# Reshaping a Minibinder Surface for Fructose 1,6-Bisphosphatase

The target is bacterial fructose 1,6-bisphosphatase, in a sequence that may be one domain of the protein.

Target sequence: MTRSHLSLPLRRPSVRRATATLAAVALAGSLLAGCASSPAAGAATPTPTPTPTASIAFDSVFTYDGSQTLTSEVADQLEVRLELWADEPKRTLEWTPDNPKSFGFAVNVYDHRVDEKAVLEQKRRVYISAISITSQTSQTSGQVSQPFQFTADPRTLVPTDTLRSDQGLLLNSYQGGLLVPSTTIAQLPADTYGLTLQFAMTVTVEGAAAGGAFTQQTVYQTVPIAIAPAA

Starting binder sequence: SLFEEEDEELIEALLEFVEENPDEFAERIERLGEKYEGEKEEEEELSFEIKILLAAVNAYRAKPDKDYKSFPRQGQVILARFIFEEER

Backbone model:
């Protein structure tokens, strides 16, 4: 459905007036063209803008797939995987500045040195002690804002009896992973055409030998999201 | 709560069910989604279990061949309970 049949030139969308009124017929065209290009007349009524593409292209796997998966290697053959999906994955092209935009996400660990069903003693423990999401808008005005933030200790996002320690929530236990079921991005500036999320996850990773020293690091992942023009 | 051996068997049953019965899984998960989505829009305080269920529905809709092993095991247990209650 996104492929529009802008073939309705009839009166092409005003939006498509990008074509300048296209279509204004020959005689109107000649007179209007003079006025439109004349600073004396048109300048007083400048079309303030190039309106032709309120929809500036913004590359986003999340928007077109309804979801995105991102991976980080935090130690040899030890993967932290971030997955996110929209609450309505087939309607992400309808995410506009004004409407609520909701998504969920999960963080998991895969230790590729061992079988997935290996017991915890055979895996390198990975704890997560902080997760945050910051954001930056892309706006046709060139302004930048940070309309959405999320910050949590992951231990507060799960039932209190979920395995944990002073180093955080245990990610690669038999309870496996962190799931945040839904969070919502609310109003954006009206001229927003893109929103970039940056996830930051502070993890503490057990060294290669079982019982090895733990090392803390922050894992960063970026998720670009396209924002459709306001209706 | 901590998982028990029964929960592990339930998770394995779910994963096998999805692999062997993808059409039936699709029907059940969409039906569960329709059943509980009205509550999401009207209630701001959904139970944890329903939130997890709706997250699973949304993940499925985004990627129907998604391997549900990527959900935390507690989430897989909750999903399995809803899926198997739907006529299993």
């Amino acid at each position: 459905m996104t492929r529009s049949h802008l073939s309705l030139p009839l009166r092409r969308p005003s939006v498509r007036r990008a074509t300048a009124t296209l279509a204004a017929v020959a005689l109107a065209g000649s007179l209007l063209a003079g006025c439109a290009s004349s600073p004396a007349a048109g300048a007083a009524t400048p079309t303030p803008t190039p309106t032709p593409t309120a929809s500036i292209a913004f590359d986003s796997v999340f928007t077109y797939d309804g979801s995105q998966t991102l991976t980080s290697e935090v130690a040899d053959q030890l993967e932290v995987r971030l997955e996110l999906w929209a609450d309505e994955p087939k309607r992400t092209l309808e995410w506009t500045p004004d409407n609520p935009k909701s998504f969920g996400f999960a963080v998991n660990v895969y230790d590729h040195r061992v079988d997935e069903k290996a017991v915890l003693e055979q895996k390198r423990r990975v704890y997560i002690s902080a997760i945050s999401i910051t954001s930056q808008t892309s706006q046709t005005s060139g302004q930048v804002s940070q309309p959405f933030q999320f910050t949590a200790d992951p231990r507060t996002l799960v039932p209190t009896d979920t395995l944990r320690s002073d180093q955080g929530l245990l990610l690669n236990s038999y309870q496996g992973g962190l799931l945040v079921p839904s969070t919502t991005i609310a109003q954006l500036p009206a001229d927003t055409y893109g929103l970039t999320l940056q996830f930051a996850m502070t993890v503490t990773v057990e060294g290669a030998a079982a019982g090895g020293a733990f090392t803390q690091q922050t894992v960063y992942q970026t998720v670009p999201i396209a924002i459709a023009p306001a209706a | 709560s901590l998982f028990e051996e029964e929960d592990e068997e339930l998770i394995e049953a779910l994963l096998e069910f999805v692999e062997e019965n993808p059409d039936e899984f699709a029907e059940r998960i969409e039906r569960l989604g329709e059943k509980y989505e009205g509550e999401k829009e009207e209630e701001e305080e959904l139970s944890f279990e329903i939130k997890i269920l709706l997250a699973a529905v949304n993940a499925y809709r985004a990627k129907p061949d998604k391997d549900y092993k990527s959900f935390p095991r507690q989430g897989q247990v909750i999903l399995a309970r809803f899926i198997f209650e739907e006529e299993r």

Every structure and every effect on binding described here is computed by a prediction model; none has been measured.

## p.Ala62Val

Here's the takeaway for p.Ala62Val: predicted binding deteriorates sharply. The current lead, here the starting design, is kept. Its Ala62, on binder helix 3, packs against target Pro89. The mutant yields no reliable predicted placement, so Val62 cannot be assigned contacts. Valine is larger than alanine, and the likely inference is that this position has little room for added bulk.

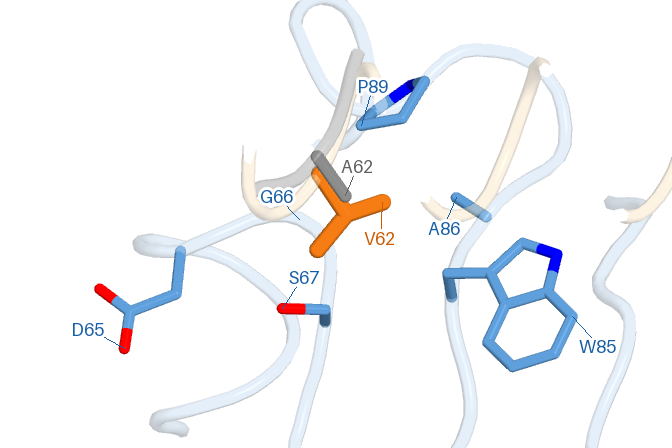
Close-up of p.Ala62Val laid onto the earlier design's pose, near target Trp85 and Pro89, with the old side chain gray, the new one orange and the target's residues blue. The close-ups each come from a single predicted structure, whose polar contacts are dashed; the text follows the consensus of the predictions, so the two can differ.

## p.Asn58Asp and p.Ala59Ser

Together, p.Asn58Asp and p.Ala59Ser appear strongly detrimental to predicted binding, and the current lead stands. Both residues lie on binder helix 3. Asn58 hydrogen-bonds through its side chain to the backbone of target Asp87 and packs on that residue, while Ala59 packs on target Trp85. The model finds no trustworthy pose for the mutant, so the fate of these contacts is unknown. Asp58 would bring a negative charge toward the acidic Asp87, which may contribute to the loss, but the two replacements cannot be separated.

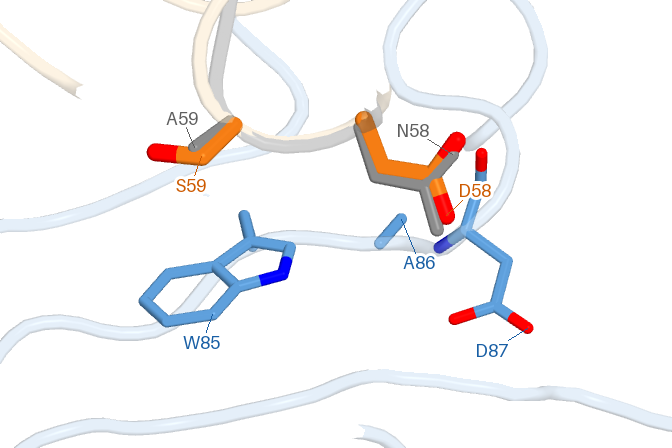
Close-up of p.Asn58Asp and p.Ala59Ser near target Trp85, Ala86 and Asp87.

## p.Ala59Tyr, p.Lys63Phe and p.Asp65Lys

Carrying p.Ala59Tyr, p.Lys63Phe and p.Asp65Lys, the binder is predicted to be improved in binding relative to the running best, and this mutant becomes the current lead. On helix 3, Ala59 packs only on target Trp85; Tyr59 keeps that contact, packs on target Glu83 and hydrogen-bonds to it. In the following loop, Lys63 has only a marginal contact with target Thr69, whereas Phe63 packs on target Ser67 and Trp85. Residue 65 has no steady target contact before or after. The added aromatic surface beside Trp85 plausibly helps, though the gain belongs to the set.

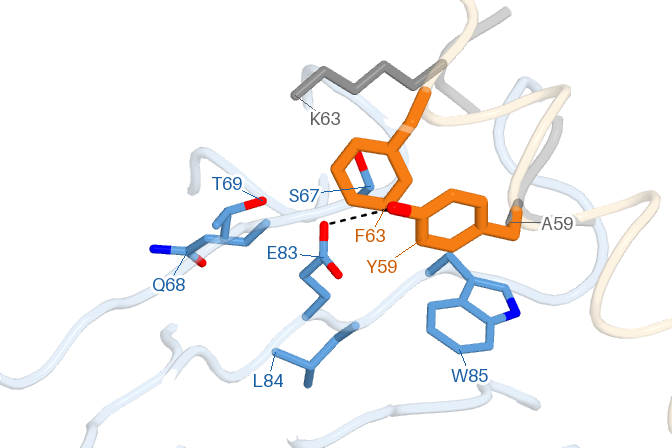
Close-up of p.Ala59Tyr and p.Lys63Phe near target Ser67, Glu83 and Trp85.

## p.Glu8Met and p.Pro72Thr

It is p.Glu8Met and p.Pro72Thr whose consequences are reported here: predicted binding worsens, and the current lead is retained. Glu8, on binder helix 1, hydrogen-bonds to and packs on target Tyr174; Met8 packs on target Lys117 instead. In the loop before helix 4, Pro72 packs on target Ala106 and Leu179, while Thr72 meets Gly176 and Gly177. The whole pose shifts, and the backbone hydrogen bond from binder Ala55 to target Trp85 disappears. Binder Glu4 gains packing on Tyr174, and Ala55 on Leu179. Methionine cannot replace glutamate's hydrogen bond, one possible reason for the loss.

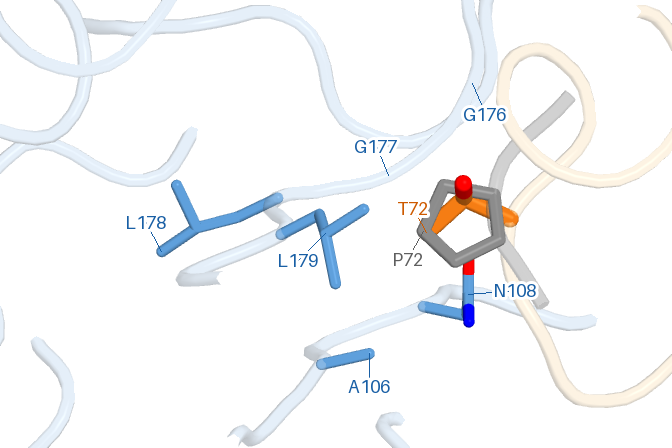
Close-up of p.Pro72Thr near target Ala106, Gly176, Gly177 and Leu179.

## p.Tyr59Trp, p.Phe63Arg and p.Arg73Lys

Here's the takeaway for p.Tyr59Trp, p.Phe63Arg and p.Arg73Lys: predicted binding deteriorates greatly, so the current lead is unchanged. Trp59 still packs on target Trp85 but loses Tyr59's hydrogen bond and packing with target Glu83. Arg63 hydrogen-bonds to target Ser67, yet gives up Phe63's packing on Ser67 and Trp85. On helix 4, Arg73 forms a salt bridge with target Glu116; Lys73 only grazes Tyr174 and Gly176. Ala55 also loses its backbone hydrogen bond to Trp85. The combined loss of polar and aromatic contacts fits the result, without showing which replacement matters most.

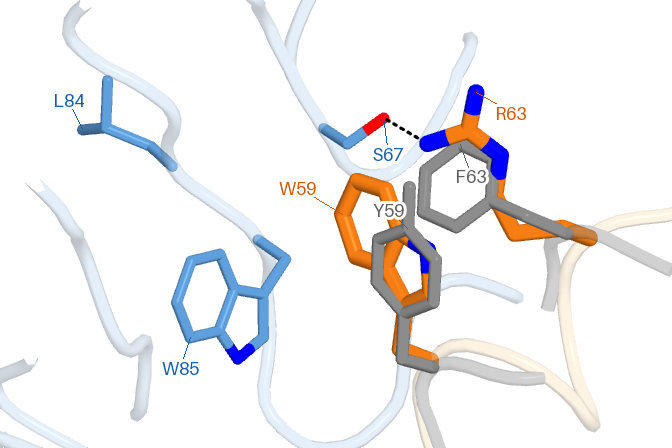
Close-up of p.Tyr59Trp and p.Phe63Arg near target Ser67, Leu84 and Trp85, with the old binder laid onto the new pose.

## p.Pro72Ala

p.Pro72Ala appears detrimental to predicted binding, and the current lead stays in place. Pro72 packs on target Ala106 and Leu179, but Ala72 makes only slight contact with Asn108, Gly177 and Leu179. Elsewhere, binder Ala62 gains a backbone hydrogen bond to target Ser67 and packing on Trp85, while Lys69 gains a salt bridge with Glu116. These additions do not rescue the prediction. Because this is a single replacement, the loss can be assigned to it; alanine's smaller side chain is a reasonable explanation.

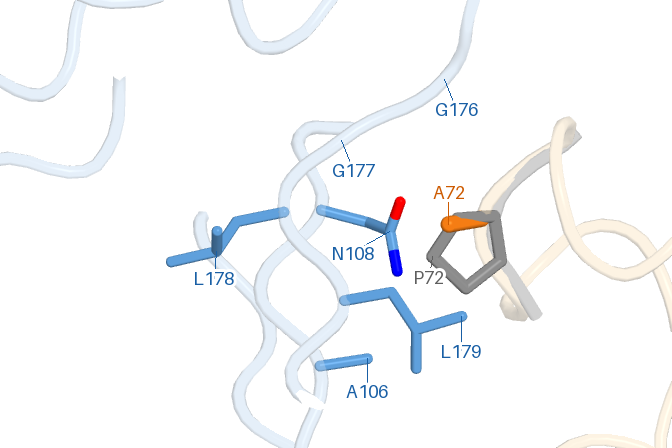
Close-up of p.Pro72Ala near target Ala106, Asn108, Gly177 and Leu179.

## p.Ala55Pro and p.Ala62Leu

Carrying p.Ala55Pro and p.Ala62Leu, the binder is, by prediction, severely impaired in binding relative to the running best. The current lead remains. Ala55 makes a backbone hydrogen bond to target Trp85 and packs on target Pro181; Ala62 packs on Pro89. The mutant has no dependable modelled pose in which to trace either residue. Proline lacks the backbone hydrogen that alanine has and commonly disrupts helices, so Pro55 may be a poor fit for helix 3, but Leu62 also adds bulk and the effects are not isolated.

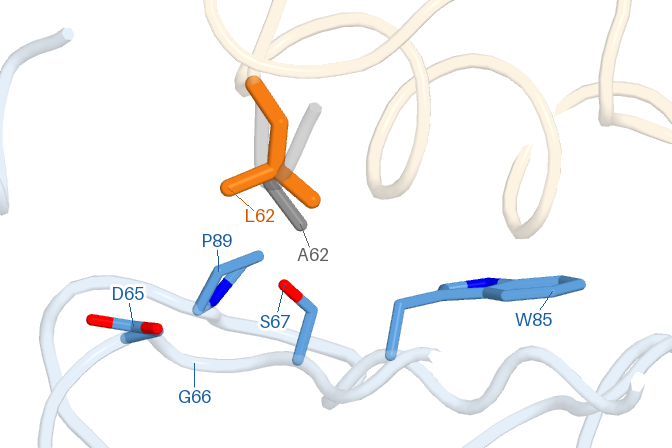
Close-up of p.Ala62Leu laid onto the earlier design's pose, near target Ser67, Trp85 and Pro89.

## p.Lys51Tyr, p.Pro64Leu and p.Phe71Val

It is p.Lys51Tyr, p.Pro64Leu and p.Phe71Val whose consequences are reported here: predicted binding worsens markedly, and the current lead is kept. Lys51, on helix 3, packs on target Pro181. Phe71, in the loop before helix 4, packs on target Trp85 and Leu179, whereas Pro64 has no steady target contact. No new pose is predicted with confidence, so the replacement contacts remain unresolved. Valine offers less surface than phenylalanine and no aromatic ring, a possible part of the loss.

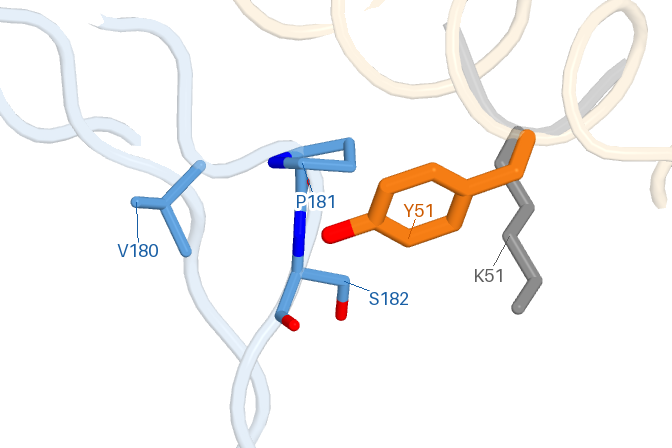
Close-up of p.Lys51Tyr laid onto the earlier design's pose, near target Val180, Pro181 and Ser182.

## p.Ile52Lys, p.Tyr59Ala and p.Ser70Trp

Here's the takeaway for p.Ile52Lys, p.Tyr59Ala and p.Ser70Trp: predicted binding deteriorates severely. The current lead is not replaced. Ile52 packs on target Leu179 and Pro181, but Lys52 keeps only the Leu179 contact. Ala59 still packs on Trp85 while losing Tyr59's packing and hydrogen bond with Glu83. In the loop, Ser70's backbone hydrogen bond to target Asn108 is lost, and Trp70 merely skims Tyr110. New hydrogen bonds from the Ala62 backbone to Ser67, and from the Gln74 side chain to the backbone of Gly177, do not compensate. Losing tyrosine's polar group at position 59 may contribute.

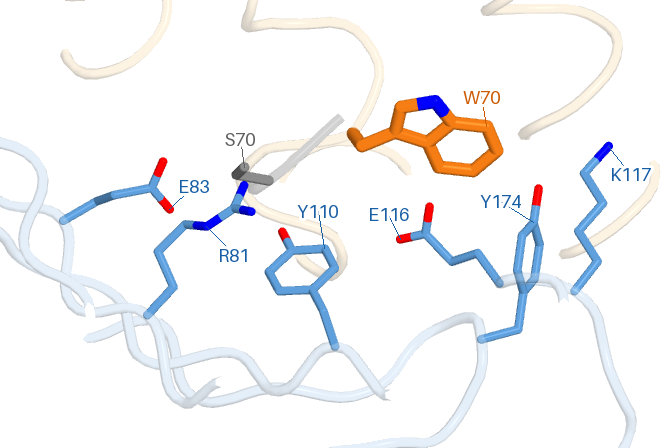
Close-up of p.Ser70Trp near target Glu83, Tyr110 and Glu116.

## p.Ser70Asp

p.Ser70Asp appears inconsequential for predicted binding, and the current lead is carried on unchanged. The backbone hydrogen bond to target Asn108 survives. Asp70 adds a salt bridge with target Arg81 and a hydrogen bond to Tyr110, but also places its negative charge close to Glu83. Attraction to Arg81 and repulsion from Glu83 may roughly offset each other.

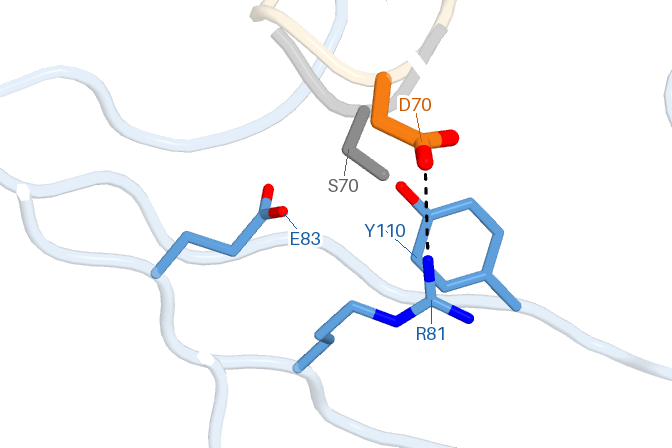
Close-up of p.Ser70Asp near target Arg81, Glu83 and Tyr110.

## p.Tyr59Arg

Carrying p.Tyr59Arg, the binder is predicted to be improved in binding relative to the running best, and it becomes the current lead. Tyr59 hydrogen-bonds to target Glu83 and packs on Glu83 and Trp85. Arg59 retains the Trp85 packing and forms a salt bridge with Glu83. Pro72 also gains packing on Gly177 and Leu178, and Arg73 a hydrogen bond to the backbone of Tyr174. Opposite charges at residues 59 and 83 offer a plausible reason for the gain.

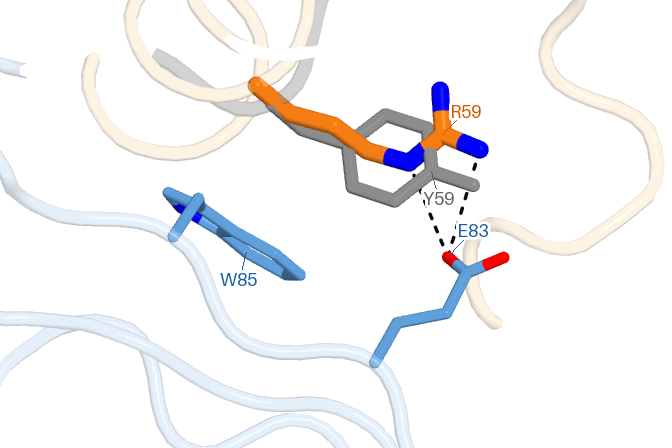
Close-up of p.Tyr59Arg near target Glu83 and Trp85.

## p.Arg59Asp, p.Ala62Glu and p.Lys69His

It is p.Arg59Asp, p.Ala62Glu and p.Lys69His whose consequences are reported here: predicted binding worsens drastically, leaving the current lead in place. Arg59 has its salt bridge with Glu83 and packing on Trp85, Ala62 packs on Pro89, and Lys69 has a marginal contact with Glu116. The mutant's placement is too uncertain to give replacement contacts. Asp59 would set a negative charge opposite Glu83, a likely handicap, though the other replacements may also contribute.

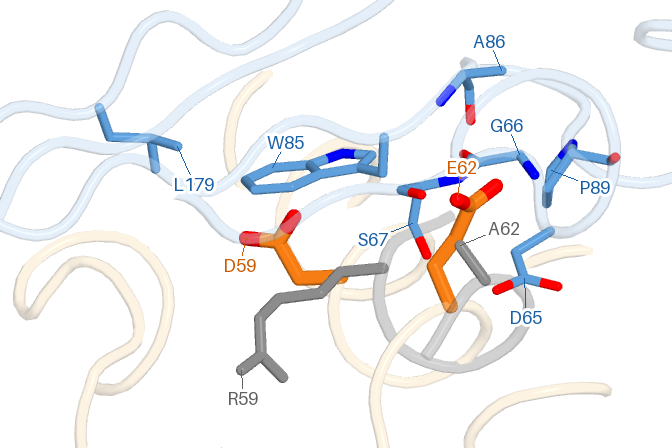
Close-up of p.Arg59Asp and p.Ala62Glu laid onto the earlier design's pose, near target Trp85 and Pro89.

## p.Ala62Tyr

Here's the takeaway for p.Ala62Tyr: predicted binding deteriorates sharply, and the current lead holds its place. Tyr62 keeps packing on target Pro89 and adds Lys90, but the pose shifts. Ala55 loses its backbone hydrogen bond to Trp85, and both Arg59 and Phe63 lose their packing on that residue. Phe63 moves to Asp65 and Pro89, while binder Lys66 gains a hydrogen bond to Ser67. Tyrosine's bulk probably displaces better contacts around Trp85.

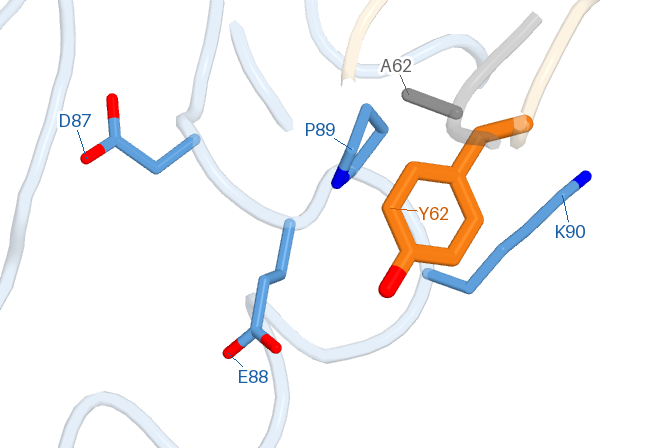
Close-up of p.Ala62Tyr near target Asp87, Pro89 and Lys90, with the old binder laid onto the new pose.

## p.Phe71Val

p.Phe71Val appears detrimental to predicted binding, so the current lead continues. Phe71 packs on target Trp85 and Leu179; Val71 has only a faint contact with Leu179. The pose shifts, and Ala55 gains packing on Leu179. With no other replacement present, the result supports the inference that valine supplies too little surface here.

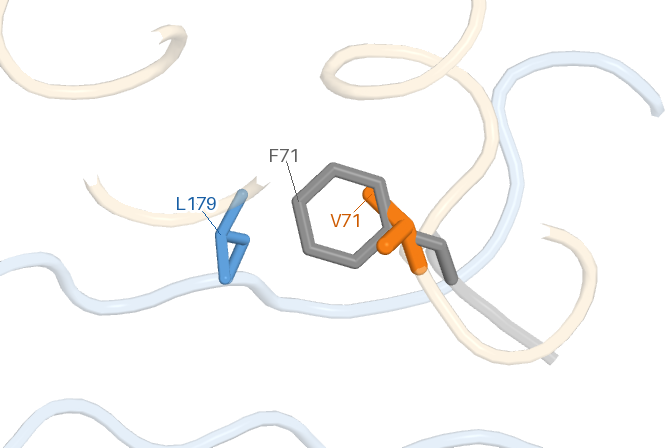
Close-up of p.Phe71Val near target Leu179, with the old binder laid onto the new pose.

## p.Ala55Trp and p.Pro72His

Carrying p.Ala55Trp and p.Pro72His, the binder is predicted to be badly impaired in binding relative to the running best, which remains the current lead. Ala55 contributes its backbone hydrogen bond to Trp85 and packing on Pro181. Pro72 packs on Ala106, Gly177, Leu178 and Leu179. No convincing pose emerges for the mutant. Tryptophan's much greater size may be difficult to fit at position 55, but the pair does not isolate that effect.

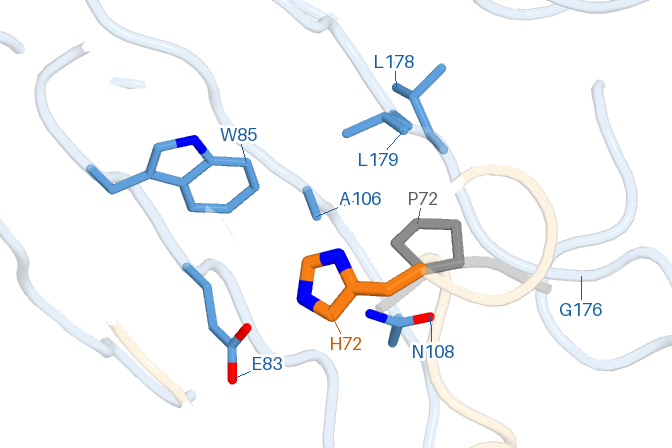
Close-up of p.Pro72His laid onto the earlier design's pose, near target Ala106, Leu178 and Leu179.

## p.Glu8Gln, p.Ala55Leu and p.Lys69Glu

It is p.Glu8Gln, p.Ala55Leu and p.Lys69Glu whose consequences are reported here: predicted binding worsens substantially, and the current lead stands. Gln8 packs on target Lys117 and Tyr174, where Glu8 makes only slight contact with Tyr174. Leu55 packs on Trp85 but loses Ala55's backbone hydrogen bond and its packing on Pro181. Glu69 has no steady contact, replacing Lys69's weak approach to Glu116. As the pose shifts, Arg59 loses its salt bridge with Glu83, Ser70 its hydrogen bond to Glu83, and Phe71 its packing on Leu179. New contacts from Glu4 to Tyr174 and Arg73 to Glu116 do not offset the decline. Leucine's added bulk at position 55 may contribute.

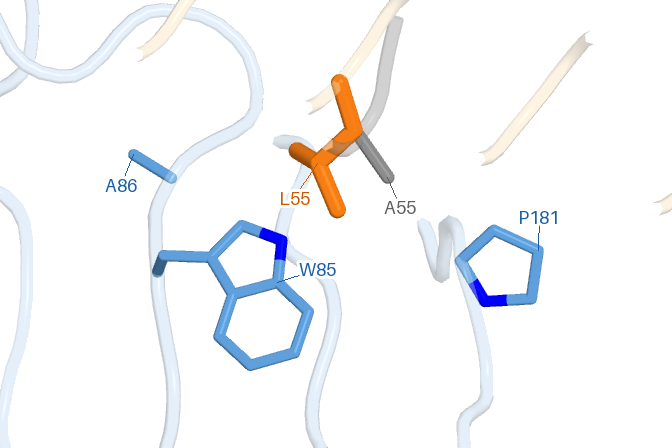
Close-up of p.Ala55Leu near target Trp85, Ala86 and Pro181.

## p.Arg59Tyr and p.Gly75Leu

Together, p.Arg59Tyr and p.Gly75Leu appear beneficial to predicted binding, and the mutant becomes the current lead. Tyr59 exchanges Arg59's salt bridge for a hydrogen bond to Glu83, while packing on both Glu83 and Trp85. On helix 4, Gly75 has no steady target contact, but Leu75 packs on Leu179. The shifted pose also gives Asn58 a hydrogen bond to the backbone of Glu88 and Gln74 one to the backbone of Gly177, with Gln74 packing on Gly176. Ser70 loses its hydrogen bonds to Glu83 and Asn108, and Phe71 its packing on Trp85. Leucine's new nonpolar contact may help outweigh these losses, but the pair's gain cannot be divided.

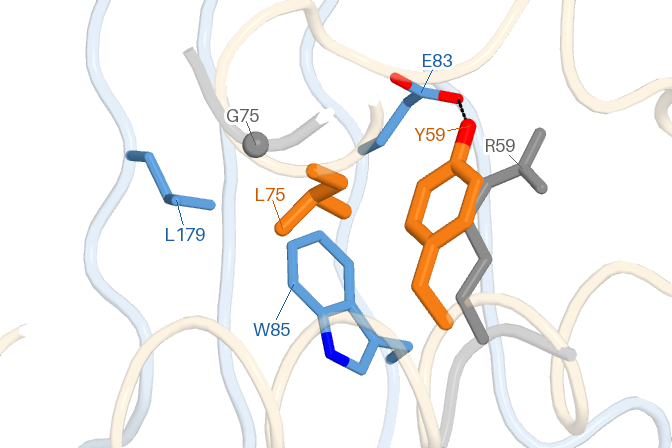
Close-up of p.Arg59Tyr and p.Gly75Leu near target Glu83, Trp85 and Leu179, with the old binder laid onto the new pose.

## The final design

The best design overall is this last mutant, predicted to bind far better than the starting design. It carries Tyr59, Phe63, Lys65 and Leu75.

Final binder sequence: SLFEEEDEELIEALLEFVEENPDEFAERIERLGEKYEGEKEEEEELSFEIKILLAAVNYYRAFPKKDYKSFPRQLQVILARFIFEEER

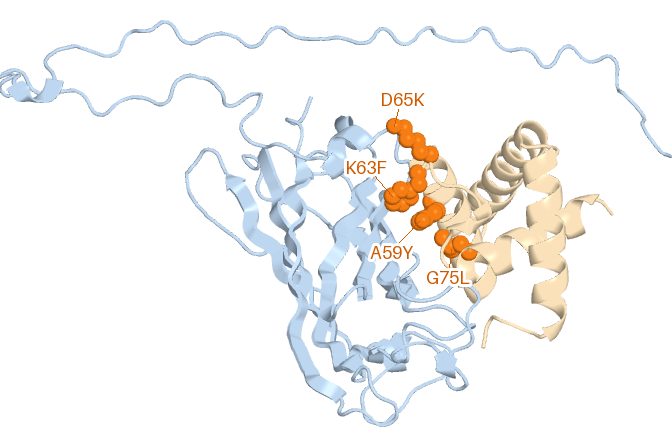
The whole final complex, with the target pale blue, the binder pale orange and the side chains that differ from the start shown as orange spheres.

## What this target wants from a binder

The predictions favor a binder whose helix 3 meets target Glu83 and Trp85 through residue 59. Tyrosine and arginine both suit that position in improved designs, since each combines a polar link to Glu83 with packing on Trp85. The final pairing does not show that tyrosine alone is better than arginine. Aspartate is a poor prospect beside Glu83, although it was tried only in company. Phe63 adds aromatic contact with Trp85; its benefit, too, comes from a combined trial.

Position 62 favors a small alanine near Pro89: valine and tyrosine each fare far worse alone, and leucine and glutamate fail in combinations. Ala55 also looks worth keeping, for its backbone hydrogen bond to Trp85 and packing on Pro181, but proline, tryptophan and leucine were tested there only alongside other replacements.

Around Leu179, the predictions favor nonpolar side chains. Leu75 supplies such a contact in the final design, though its separate contribution is unknown. Pro72 is favored over alanine, and Phe71 over valine, in the backgrounds where each was tested alone; neither is among the main contacts of the final pose. Ser70 can become aspartate with little predicted change, at least before the final shift.

The approach to avoid is adding bulk at position 62, or trading away the contacts with Glu83 and Trp85 for new ones at the edge. Several mutants gain contacts and still fare worse, so the number of contacts alone is a poor guide.